A binder at this site had to cover exposed leucines, a proline and a phenylalanine on a mostly helical surface, while accommodating the aspartates, glutamate and lysine scattered among them. Burying nonpolar groups is generally favourable, but burying a charge without a partner is costly. The target was a clathrin/coatomer adaptor adaptin-like N-terminal domain-containing protein from Methanobacterium, possibly just one domain of it, and the binder was a 125-residue nanobody. All structures and binding effects described here were computed, and none was measured.

Target sequence: METYSSTPIDQMKLDKDLNGLVKVLQQSDEFLKKEAVRAMGQVGTPACIKYLEKALKDEYPSVRAVALQSIGTLGSHDENTIPEDRIKENIVNLLHDKNWTVRYAAVESLSLLYGEESLDDITPFLLDENPHVKEAVFQAMDNFRKEK

Starting nanobody: EVQLLESGGGLVQPGGSLRLSCAASGRTSNILFMGWFRQAPGKGREFVATILVEDDPTYYGDSVKGRFTISRDNSKNTAYLQMNSLRAEDTAVYYCAALAAESRRRNLPDSTNYWGQGTQVTVSS

A model of the two together, with the target as the first chain:
């Protein structure tokens, strides 16, 4: 028998139950918070944005990283306009996070949201200490340049 | 296996100009990017500018856009930073940096960071 703690979250996602997801996000459990934040990105409505922004400041790096990924996904939909100034500033700050998985997610989120305009922000992280962060930056630059 | 040597720092008045040079030596054929970072007393390292070796596209930190220009002389393996309209907040040690990679994989290269020893720029009246 497989009973996963995130099964109710999968149903909340299918039902677009943002209130349920918010209740899960208020829990202390890192795994449940992470899965609720992921589900908010997949629900894809503008109402999720304020909770995802709050999750960018979560105590757990894994929750911050998934929040970055979810913002990138949500903001890529035509009808979802993310406030550019505030969100961009928050994501750029996370390029300096002490946890490399957060920096990696910040690079990916910026490149997804802003395209080539992100290059001024992410290019310095070609010199990041972590090889995965370097790879993410290199891949974004390579993708943008091969359209020449 | 790459060595970076900065030059051109010094004392300058506000509104003045300086040009920094960074000469690369050693296995320079593997350099993908050259750039400049700076560190003011009591502050962390700040991105200034980078230039790609291929086709020379350039990228700048917000604090220097419009005032600083990075360029490269491929025949000399040298990057230059032209700094105009200098301000007191530009006072820092400026470090040249380079990223060198091996060409085993086109989209996932191994890479090594190289740093110069730094050159002092002081903007003071």
């Amino acid at each position: 028998m497989e009973t996963y703690s995130s099964t109710p979250i999968d149903q909340m996602k299918l039902d677009k139950d943002l209130n349920g997801l918010v209740k899960v996000l208020q829990q202390s459990d890192e795994f449940l918070k992470k899965e609720a934040v992921r589900a908010m990105g997949q629900v894809g409505t503008p109402a999720c944005i304020k909770y995802l922004e709050k999750a960018l400041k979560d105590e757990y790096p894994s929750v911050r990283a998934v929040a970055l990924q979810s913002i990138g996904t949500l903001g890529s939909h035509d009808e979802n306009t993310i406030p550019e100034d505030r969100i961009k500033e928050n994501i750029v700050n996370l390029l300096h996070d002490k946890n490399w998985t957060v920096r990696y997610a910040a690079v990916e989120s910026l490149s997804l949201l802003y395209g080539e305009e992100s290059l001024d922000d992410i290019t310095p992280f070609l010199l990041d200490e972590n090889p995965h962060v370097k790879e993410a930056v290199f891949q974004a630059m390579d993708n943008f340049r091969k359209e020449k | 296996e790459v060595q970076l040597l900065e030059s051109g720092g010094g004392l300058v008045q506000p509104g003045g100009s300086l040009r920094l040079s960074c000469a690369a030596s050693g296995r320079t054929s593997n350099i993908l990017f050259m750039g400049w970072f700076r560190q003011a007393p009591g502050k962390g390292r700040e991105f200034v500018a980078t230039i790609l070796v291929e086709d020379d596209p350039t990228y700048y930190g917000d604090s220097v856009k419009g005032r600083f220009t990075i360029s490269r002389d491929n025949s000399k393996n040298t990057a230059y930073l032209q700094m105009n309209s200098l301000r007191a907040e530009d006072t820092a040690v400026y470090y040249c940096a380079a990223l060198a990679a091996e060409s085993r994989r086109r989209n996932l290269p191994d890479s090594t960071n190289y740093w110069g020893q730094g050159t002092q720029v002081t903007v003071s009246s």

Residues are numbered sequentially along each chain, without an antibody numbering scheme. Every edit was made in the nanobody, and each design was built on and compared with the working design, meaning the best one up to that point.

In the starting model, the nanobody's Phe33, Phe37, Phe47, Leu99 and Trp115 covered a nonpolar patch formed by the target's Pro124, Leu126 and Leu127. On one side, the binder's Tyr59, Tyr60 and Lys65 gathered around the target's Asp120. On the other, CDR3 reached the target's Lys134, Glu135 and Phe138.

The first design combined L32G in CDR1 with A98V in CDR3. Leu32 had only grazed the target's Phe138, and Ala98 had been just within reach of its Leu127. Predicted affinity fell, and the model could not place the nanobody reliably. Glycine may have loosened CDR1, or the branched valine may have crowded the base of CDR3, but the two effects could not be separated.

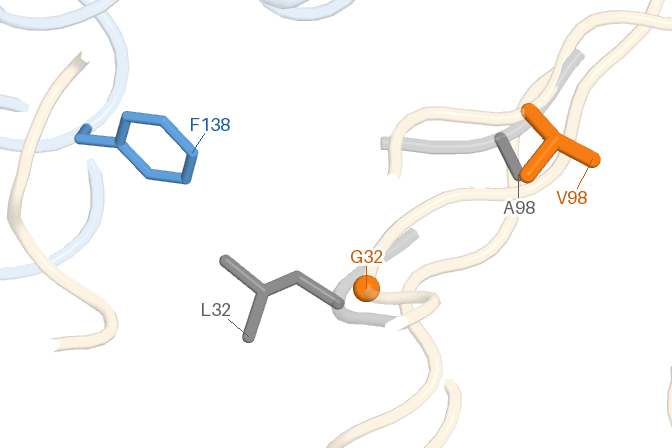
The A98V and L32G edits are shown with the target's Phe138, with old side chains in gray, new ones in orange and target residues in blue. Each close-up shows one of several predicted models, with close polar atoms joined by dashes; the text follows the consensus of the predictions, so the two can differ.

L108P changed a CDR3 leucine that had rested against the target's Glu135. The design came out about level in the prediction and was not kept. The proline lay against the target's Phe138 instead. Proline restricts the backbone considerably, so its acceptance suggested that this part of the loop did not depend on one particular side chain.

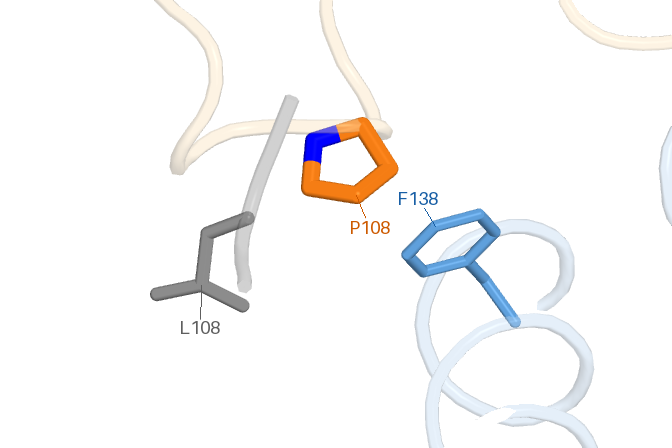
L108P is shown beside the target's Phe138, with the old binder laid onto the new pose.

L32E put an acid in place of the CDR1 leucine that brushed the target's Phe138. This made a poorer predicted binder, with no dependable binding pose. So faint a contact hardly explained the loss. A charge may have been unwelcome near the aromatic ring, or CDR1 may have needed a nonpolar residue here to hold its shape.

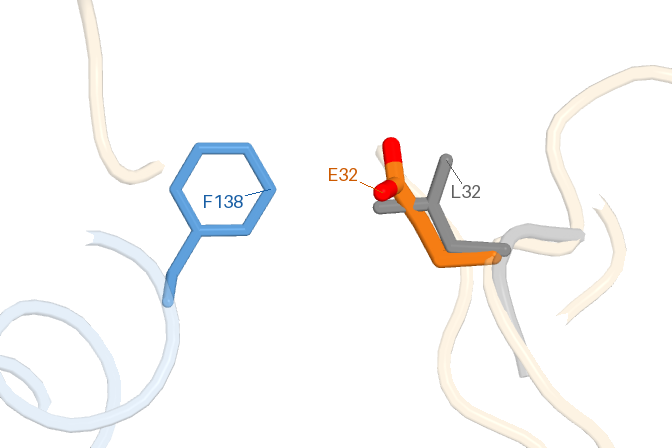
L32E is shown with the target's Phe138, the variant laid onto the earlier design's pose.

L52I and N113D were made together. In CDR2, Leu52 had packed against the target's Met141. In CDR3, Asn113 had lain against the target's Leu127 and hydrogen-bonded to both that residue's backbone and Lys134. The design came out far behind in the prediction, and its position on the target was uncertain. Aspartate keeps the shape of asparagine but cannot donate a side-chain hydrogen bond, which may have left the target backbone without a partner. The branching of isoleucine close to the main chain could also have contributed.

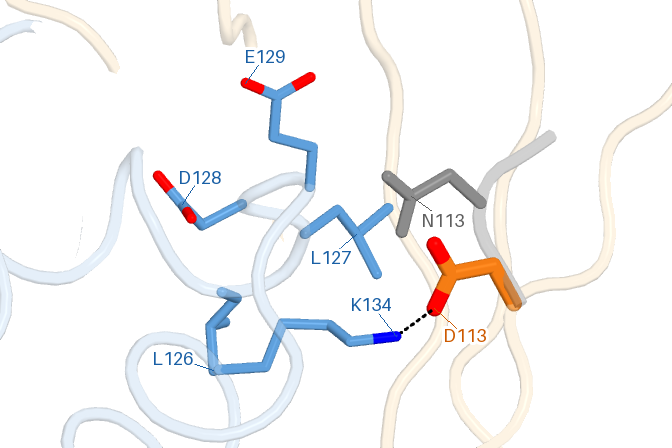
N113D is shown with the target's Leu126, Leu127, Asp128, Glu129 and Lys134.

Another pair, F33L and L108I, replaced the CDR1 phenylalanine that sat on the target's Leu126 and the CDR3 leucine next to its Glu135. Predicted affinity rose, and this became the working design, with both edits carried forward. Leu33 reached the target's Leu127 as well as Leu126, whereas Ile108 made no persistent contact, and the binder's Trp115 lost its contact with Leu127. A smaller, more flexible side chain at position 33 may have fitted the target's leucines better than a flat ring did, although neither edit was tested alone.

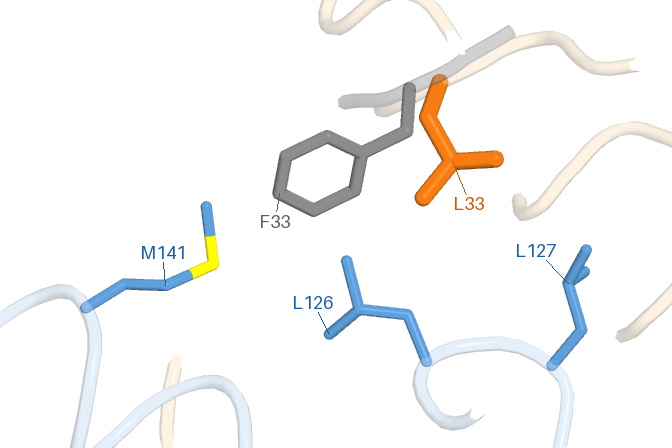
F33L is shown with the target's Leu126, Leu127 and Met141.

P109Y was then paired with N113D. In the working design, Pro109 of CDR3 only skimmed the target's Pro131, while Asn113 retained its hydrogen bonds to the Leu127 backbone and Lys134. By the model, the variant was much less likely to bind, and no convincing complex emerged. The missing amide was again a suspect, but replacing a rigid proline with a large tyrosine could also have reshaped the loop.

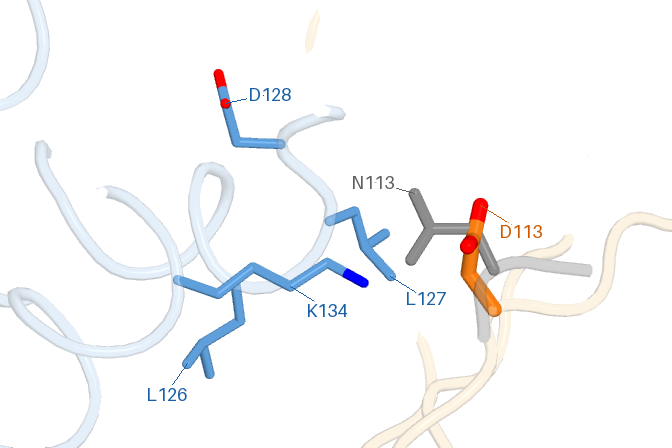
N113D is shown among the target's Leu126, Leu127, Asp128 and Lys134.

L99Y enlarged a CDR3 residue that was by then nestled among the target's Leu126, Leu127, Lys134 and Phe138. Predicted affinity fell sharply, and the model gave no trustworthy pose. With neighbours on several sides, the leucine probably occupied a space too tight for an aromatic ring.

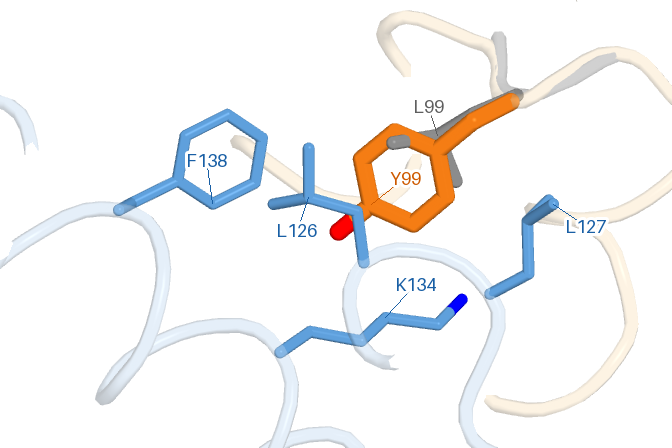
L99Y is shown on the earlier design's pose with the target's Leu126, Leu127, Lys134 and Phe138.

L33W placed the largest aromatic side chain where the binder's Leu33 met the target's Leu126 and Leu127. The result was a far poorer predicted binder that could not be docked with confidence. Phenylalanine and leucine had both been accommodated here, so tryptophan's double ring probably exceeded the available room.

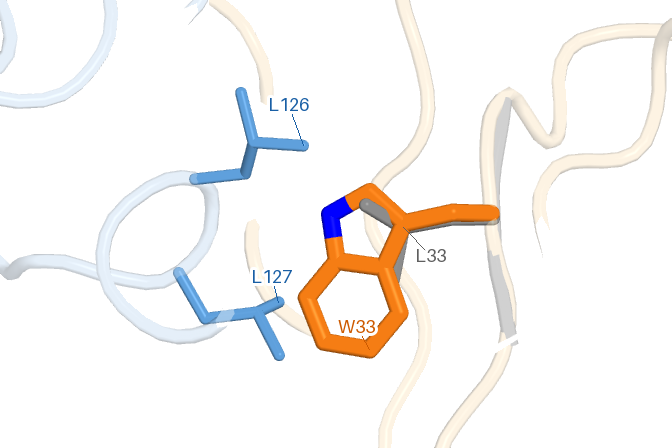
L33W is shown on the earlier design's pose with the target's Leu126 and Leu127.

N113Y exchanged the asparagine that bridged the target's Leu127 backbone and Lys134 for a tyrosine. The design finished far behind in the prediction, without a well-defined pose. Tyrosine can form hydrogen bonds, but its hydroxyl lies much farther from the main chain and probably could not stand in for the compact amide.

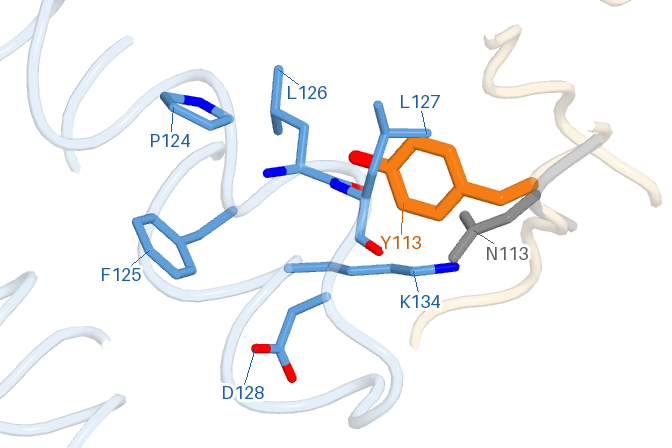
N113Y is shown on the earlier design's pose with the target's Pro124 through Asp128 and Lys134.

R106L was tried together with N113D. Arg106 in CDR3 had no lasting contact with the target, while Asn113 had its hydrogen bonds to Lys134 and the Leu127 backbone. Predicted affinity fell, and the nanobody shifted on the target. Leu106 found no stable partner. Asp113 stayed against Leu127 and formed a salt bridge with Lys134, but the backbone hydrogen bond was gone.

In the shifted pose, the binder's Phe47 gained contact with the target's Thr123, and its Thr50 with Leu126. The binder's Leu33, Phe37 and Tyr59 lost contact with the target's Leu127, Pro124 and Asp120, respectively, and its Glu54 came near the like-charged Asp142 of the target. The new salt bridge apparently did not make up for these changes.

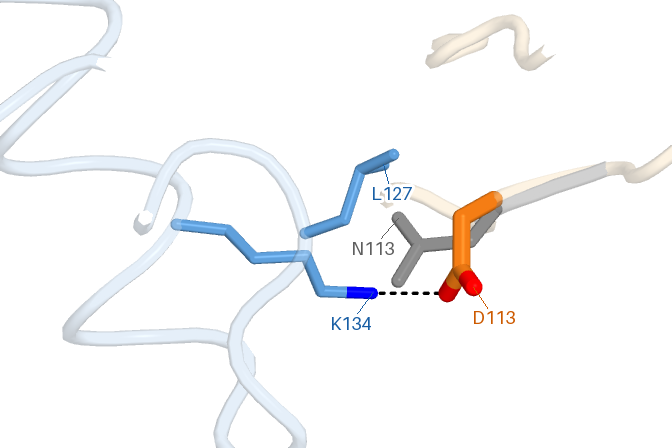
N113D is shown with the target's Leu127 and Lys134, the old binder laid onto the new pose.

One design combined L33W with Y59L. Leu33 had covered the target's Leu126 and Leu127, and Tyr59 in CDR2 had stretched across its Leu119, Asp120 and Thr123. The model rated it far less likely to bind and found no reliable placement. Since L33W alone had already caused a large predicted loss, this result said little about position 59.

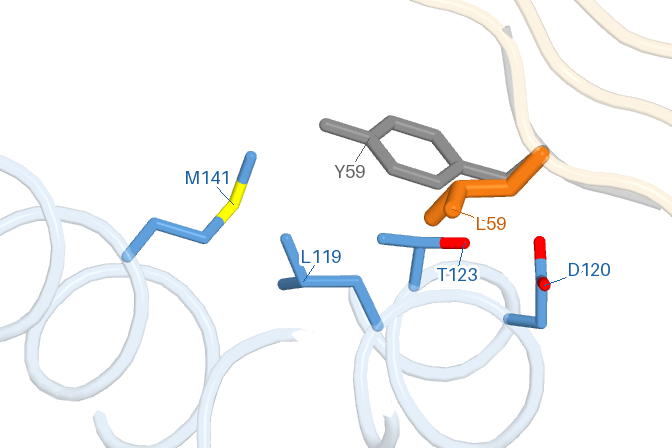
Y59L is shown on the earlier design's pose with the target's Leu119, Asp120, Thr123 and Met141.

L99W returned to the CDR3 leucine enclosed by the target's Leu126, Leu127, Lys134 and Phe138. Predicted affinity fell steeply, leaving the pose unresolved. Tryptophan and tyrosine had now fared alike, which pointed to bulk and shape as the likely problem rather than tyrosine's hydroxyl.

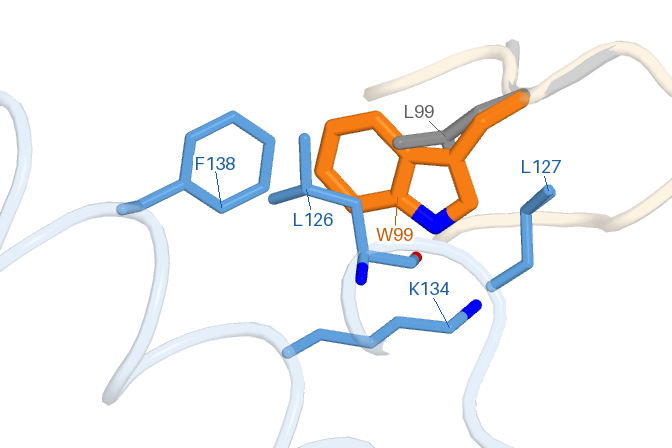
L99W is shown on the earlier design's pose with the target's Leu126, Leu127, Lys134 and Phe138.

Y59L was next made alone, removing the ring that lay over the target's Leu119, Asp120 and Thr123. It came out far behind in the prediction, with no credible pose. This part of the target mixes polar and nonpolar groups, and a broad ring with a polar tip probably suited it better than a shorter, wholly nonpolar leucine.

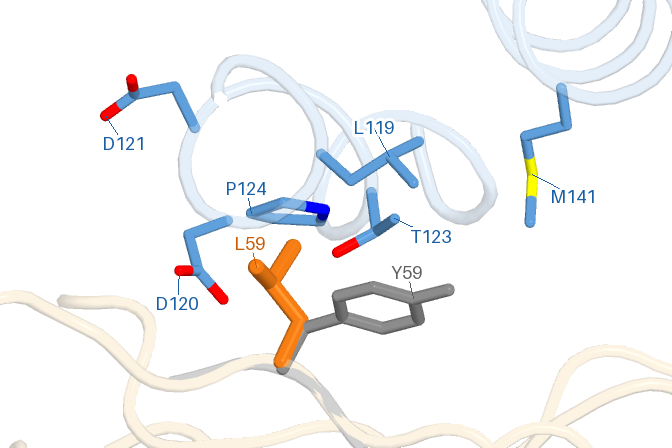
Y59L is shown on the earlier design's pose with the target's Leu119, Asp120, Asp121, Thr123, Pro124 and Met141.

L32Y and N113I altered the binder's light contact with the target's Phe138 and its hydrogen bonds to Lys134 and the Leu127 backbone, respectively. The pair gave a much poorer predicted binder, whose placement remained uncertain. An isoleucine side chain could make neither hydrogen bond, consistent with the other losses at position 113, but the share due to Tyr32 was unknown.

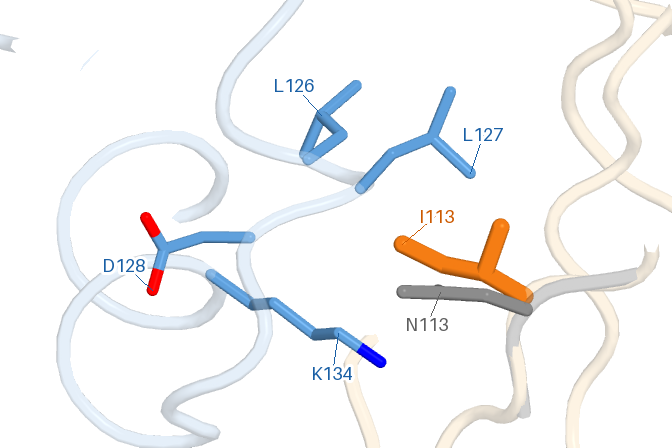
N113I is shown on the earlier design's pose with the target's Leu126, Leu127, Asp128 and Lys134.

R106L was also tested alone, replacing the CDR3 arginine that had no regular partner on the target. This design was more likely to bind, by the model, and became the working design. Leu106 packed against the target's Phe138, so the gain probably came from covering an exposed ring with a nonpolar side chain. The result also implicated N113D in the earlier paired design, which differed from this one only at position 113.

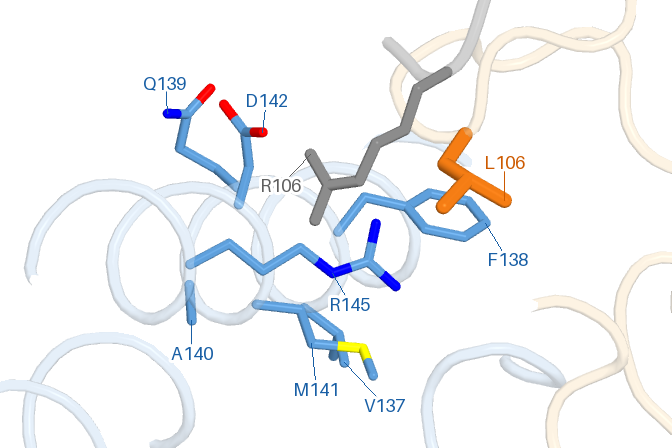
R106L is shown with the target's Val137 through Asp142, including Phe138, and Arg145.

I108D introduced a charge where the binder's Ile108 now lightly touched the target's Phe138. Predicted affinity was essentially unchanged, and the isoleucine was retained. Asp108 had no consistent contact, while the binder's Asn107 took up contact with Phe138 and its Leu99 lost it. The loop seemed able to adjust, perhaps leaving the acid in solvent, which agreed with its earlier tolerance of proline.

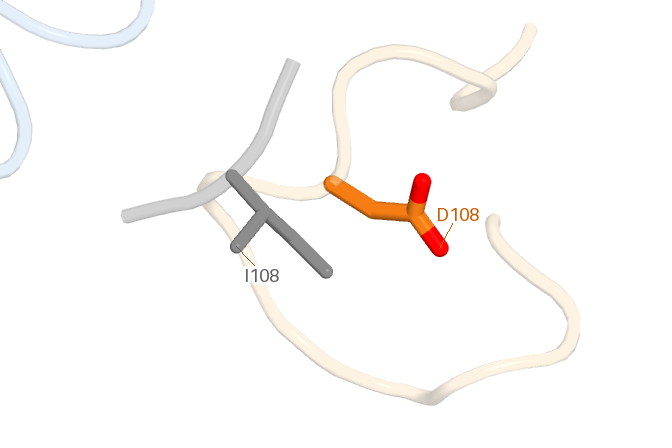
I108D is shown in close-up, with no target residue near enough to be drawn.

L32F was combined with T50I. Leu32 in CDR1 no longer had a persistent target contact, and Thr50 in CDR2 only grazed the target's Thr123. The design came out ahead in the prediction, and both edits were kept. Phe32 still made no regular contact, Ile50 lightly touched the target's Thr123, Pro124 and Leu127, and the binder's Leu99 lost contact with Phe138. Isoleucine may have extended the nonpolar face, or phenylalanine may have supported CDR1, but these faint contacts did not explain the gain or assign it to either edit.

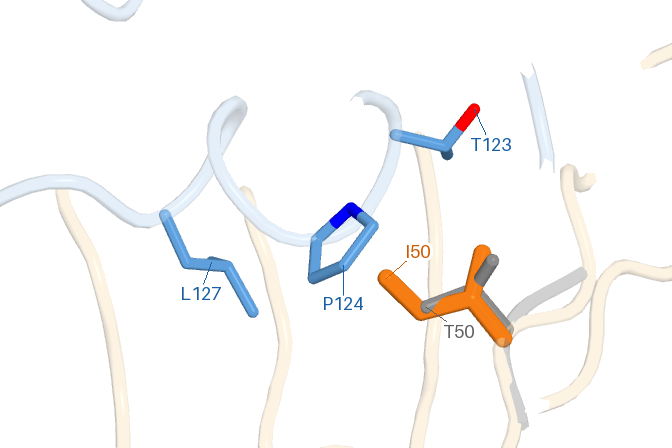
T50I is shown with the target's Thr123, Pro124 and Leu127.

That design was the best overall. It carried L32F, F33L, T50I, R106L and L108I, had a confidently modelled interface, and was a far better predicted binder than the starting nanobody.

Final nanobody: EVQLLESGGGLVQPGGSLRLSCAASGRTSNIFLMGWFRQAPGKGREFVAIILVEDDPTYYGDSVKGRFTISRDNSKNTAYLQMNSLRAEDTAVYYCAALAAESRRLNIPDSTNYWGQGTQVTVSS

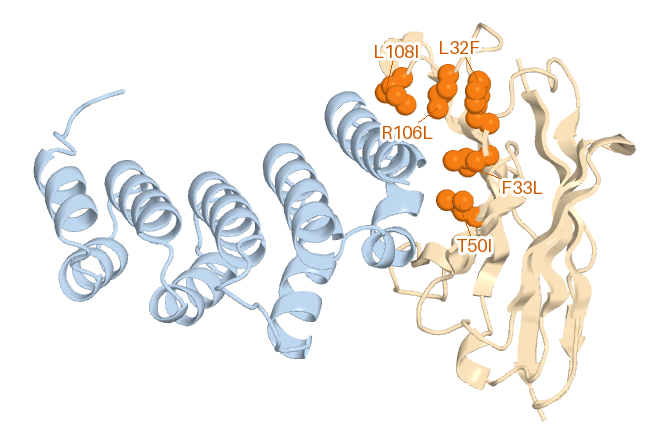
The whole final complex is shown with the target in pale blue, the binder in pale orange and the side chains that differ from the start as orange spheres.

The predictions favoured a close, nonpolar fit over the target's Pro124, Leu126 and Leu127, supplied by the binder's Leu33, Phe37, Phe47 and Leu99. They also favoured a leucine at binder position 106 to cover the target's Phe138. The binder's Ile108 lay against the target's Lys134, Glu135 and Phe138 in the final model, although that position had tolerated quite different side chains. Phe32 and Ile50 were supported only as a pair.

At the polar edges, the model preferred asparagine at binder position 113, where it bonded to the target's Leu127 backbone and Lys134, with the binder's Ser111 also engaging that lysine. It preferred tyrosine to leucine at position 59, over the target's Leu119, Asp120 and Thr123. The binder's Tyr60 backbone and Lys65 held the target's Asp120, and its Asp62 remained near the like-charged Asp121, but none of these three binder residues was varied. The predictions argued against tryptophan at binder position 33, large aromatics at 99, glutamate at 32, and giving up the amide at 113, even in exchange for a salt bridge.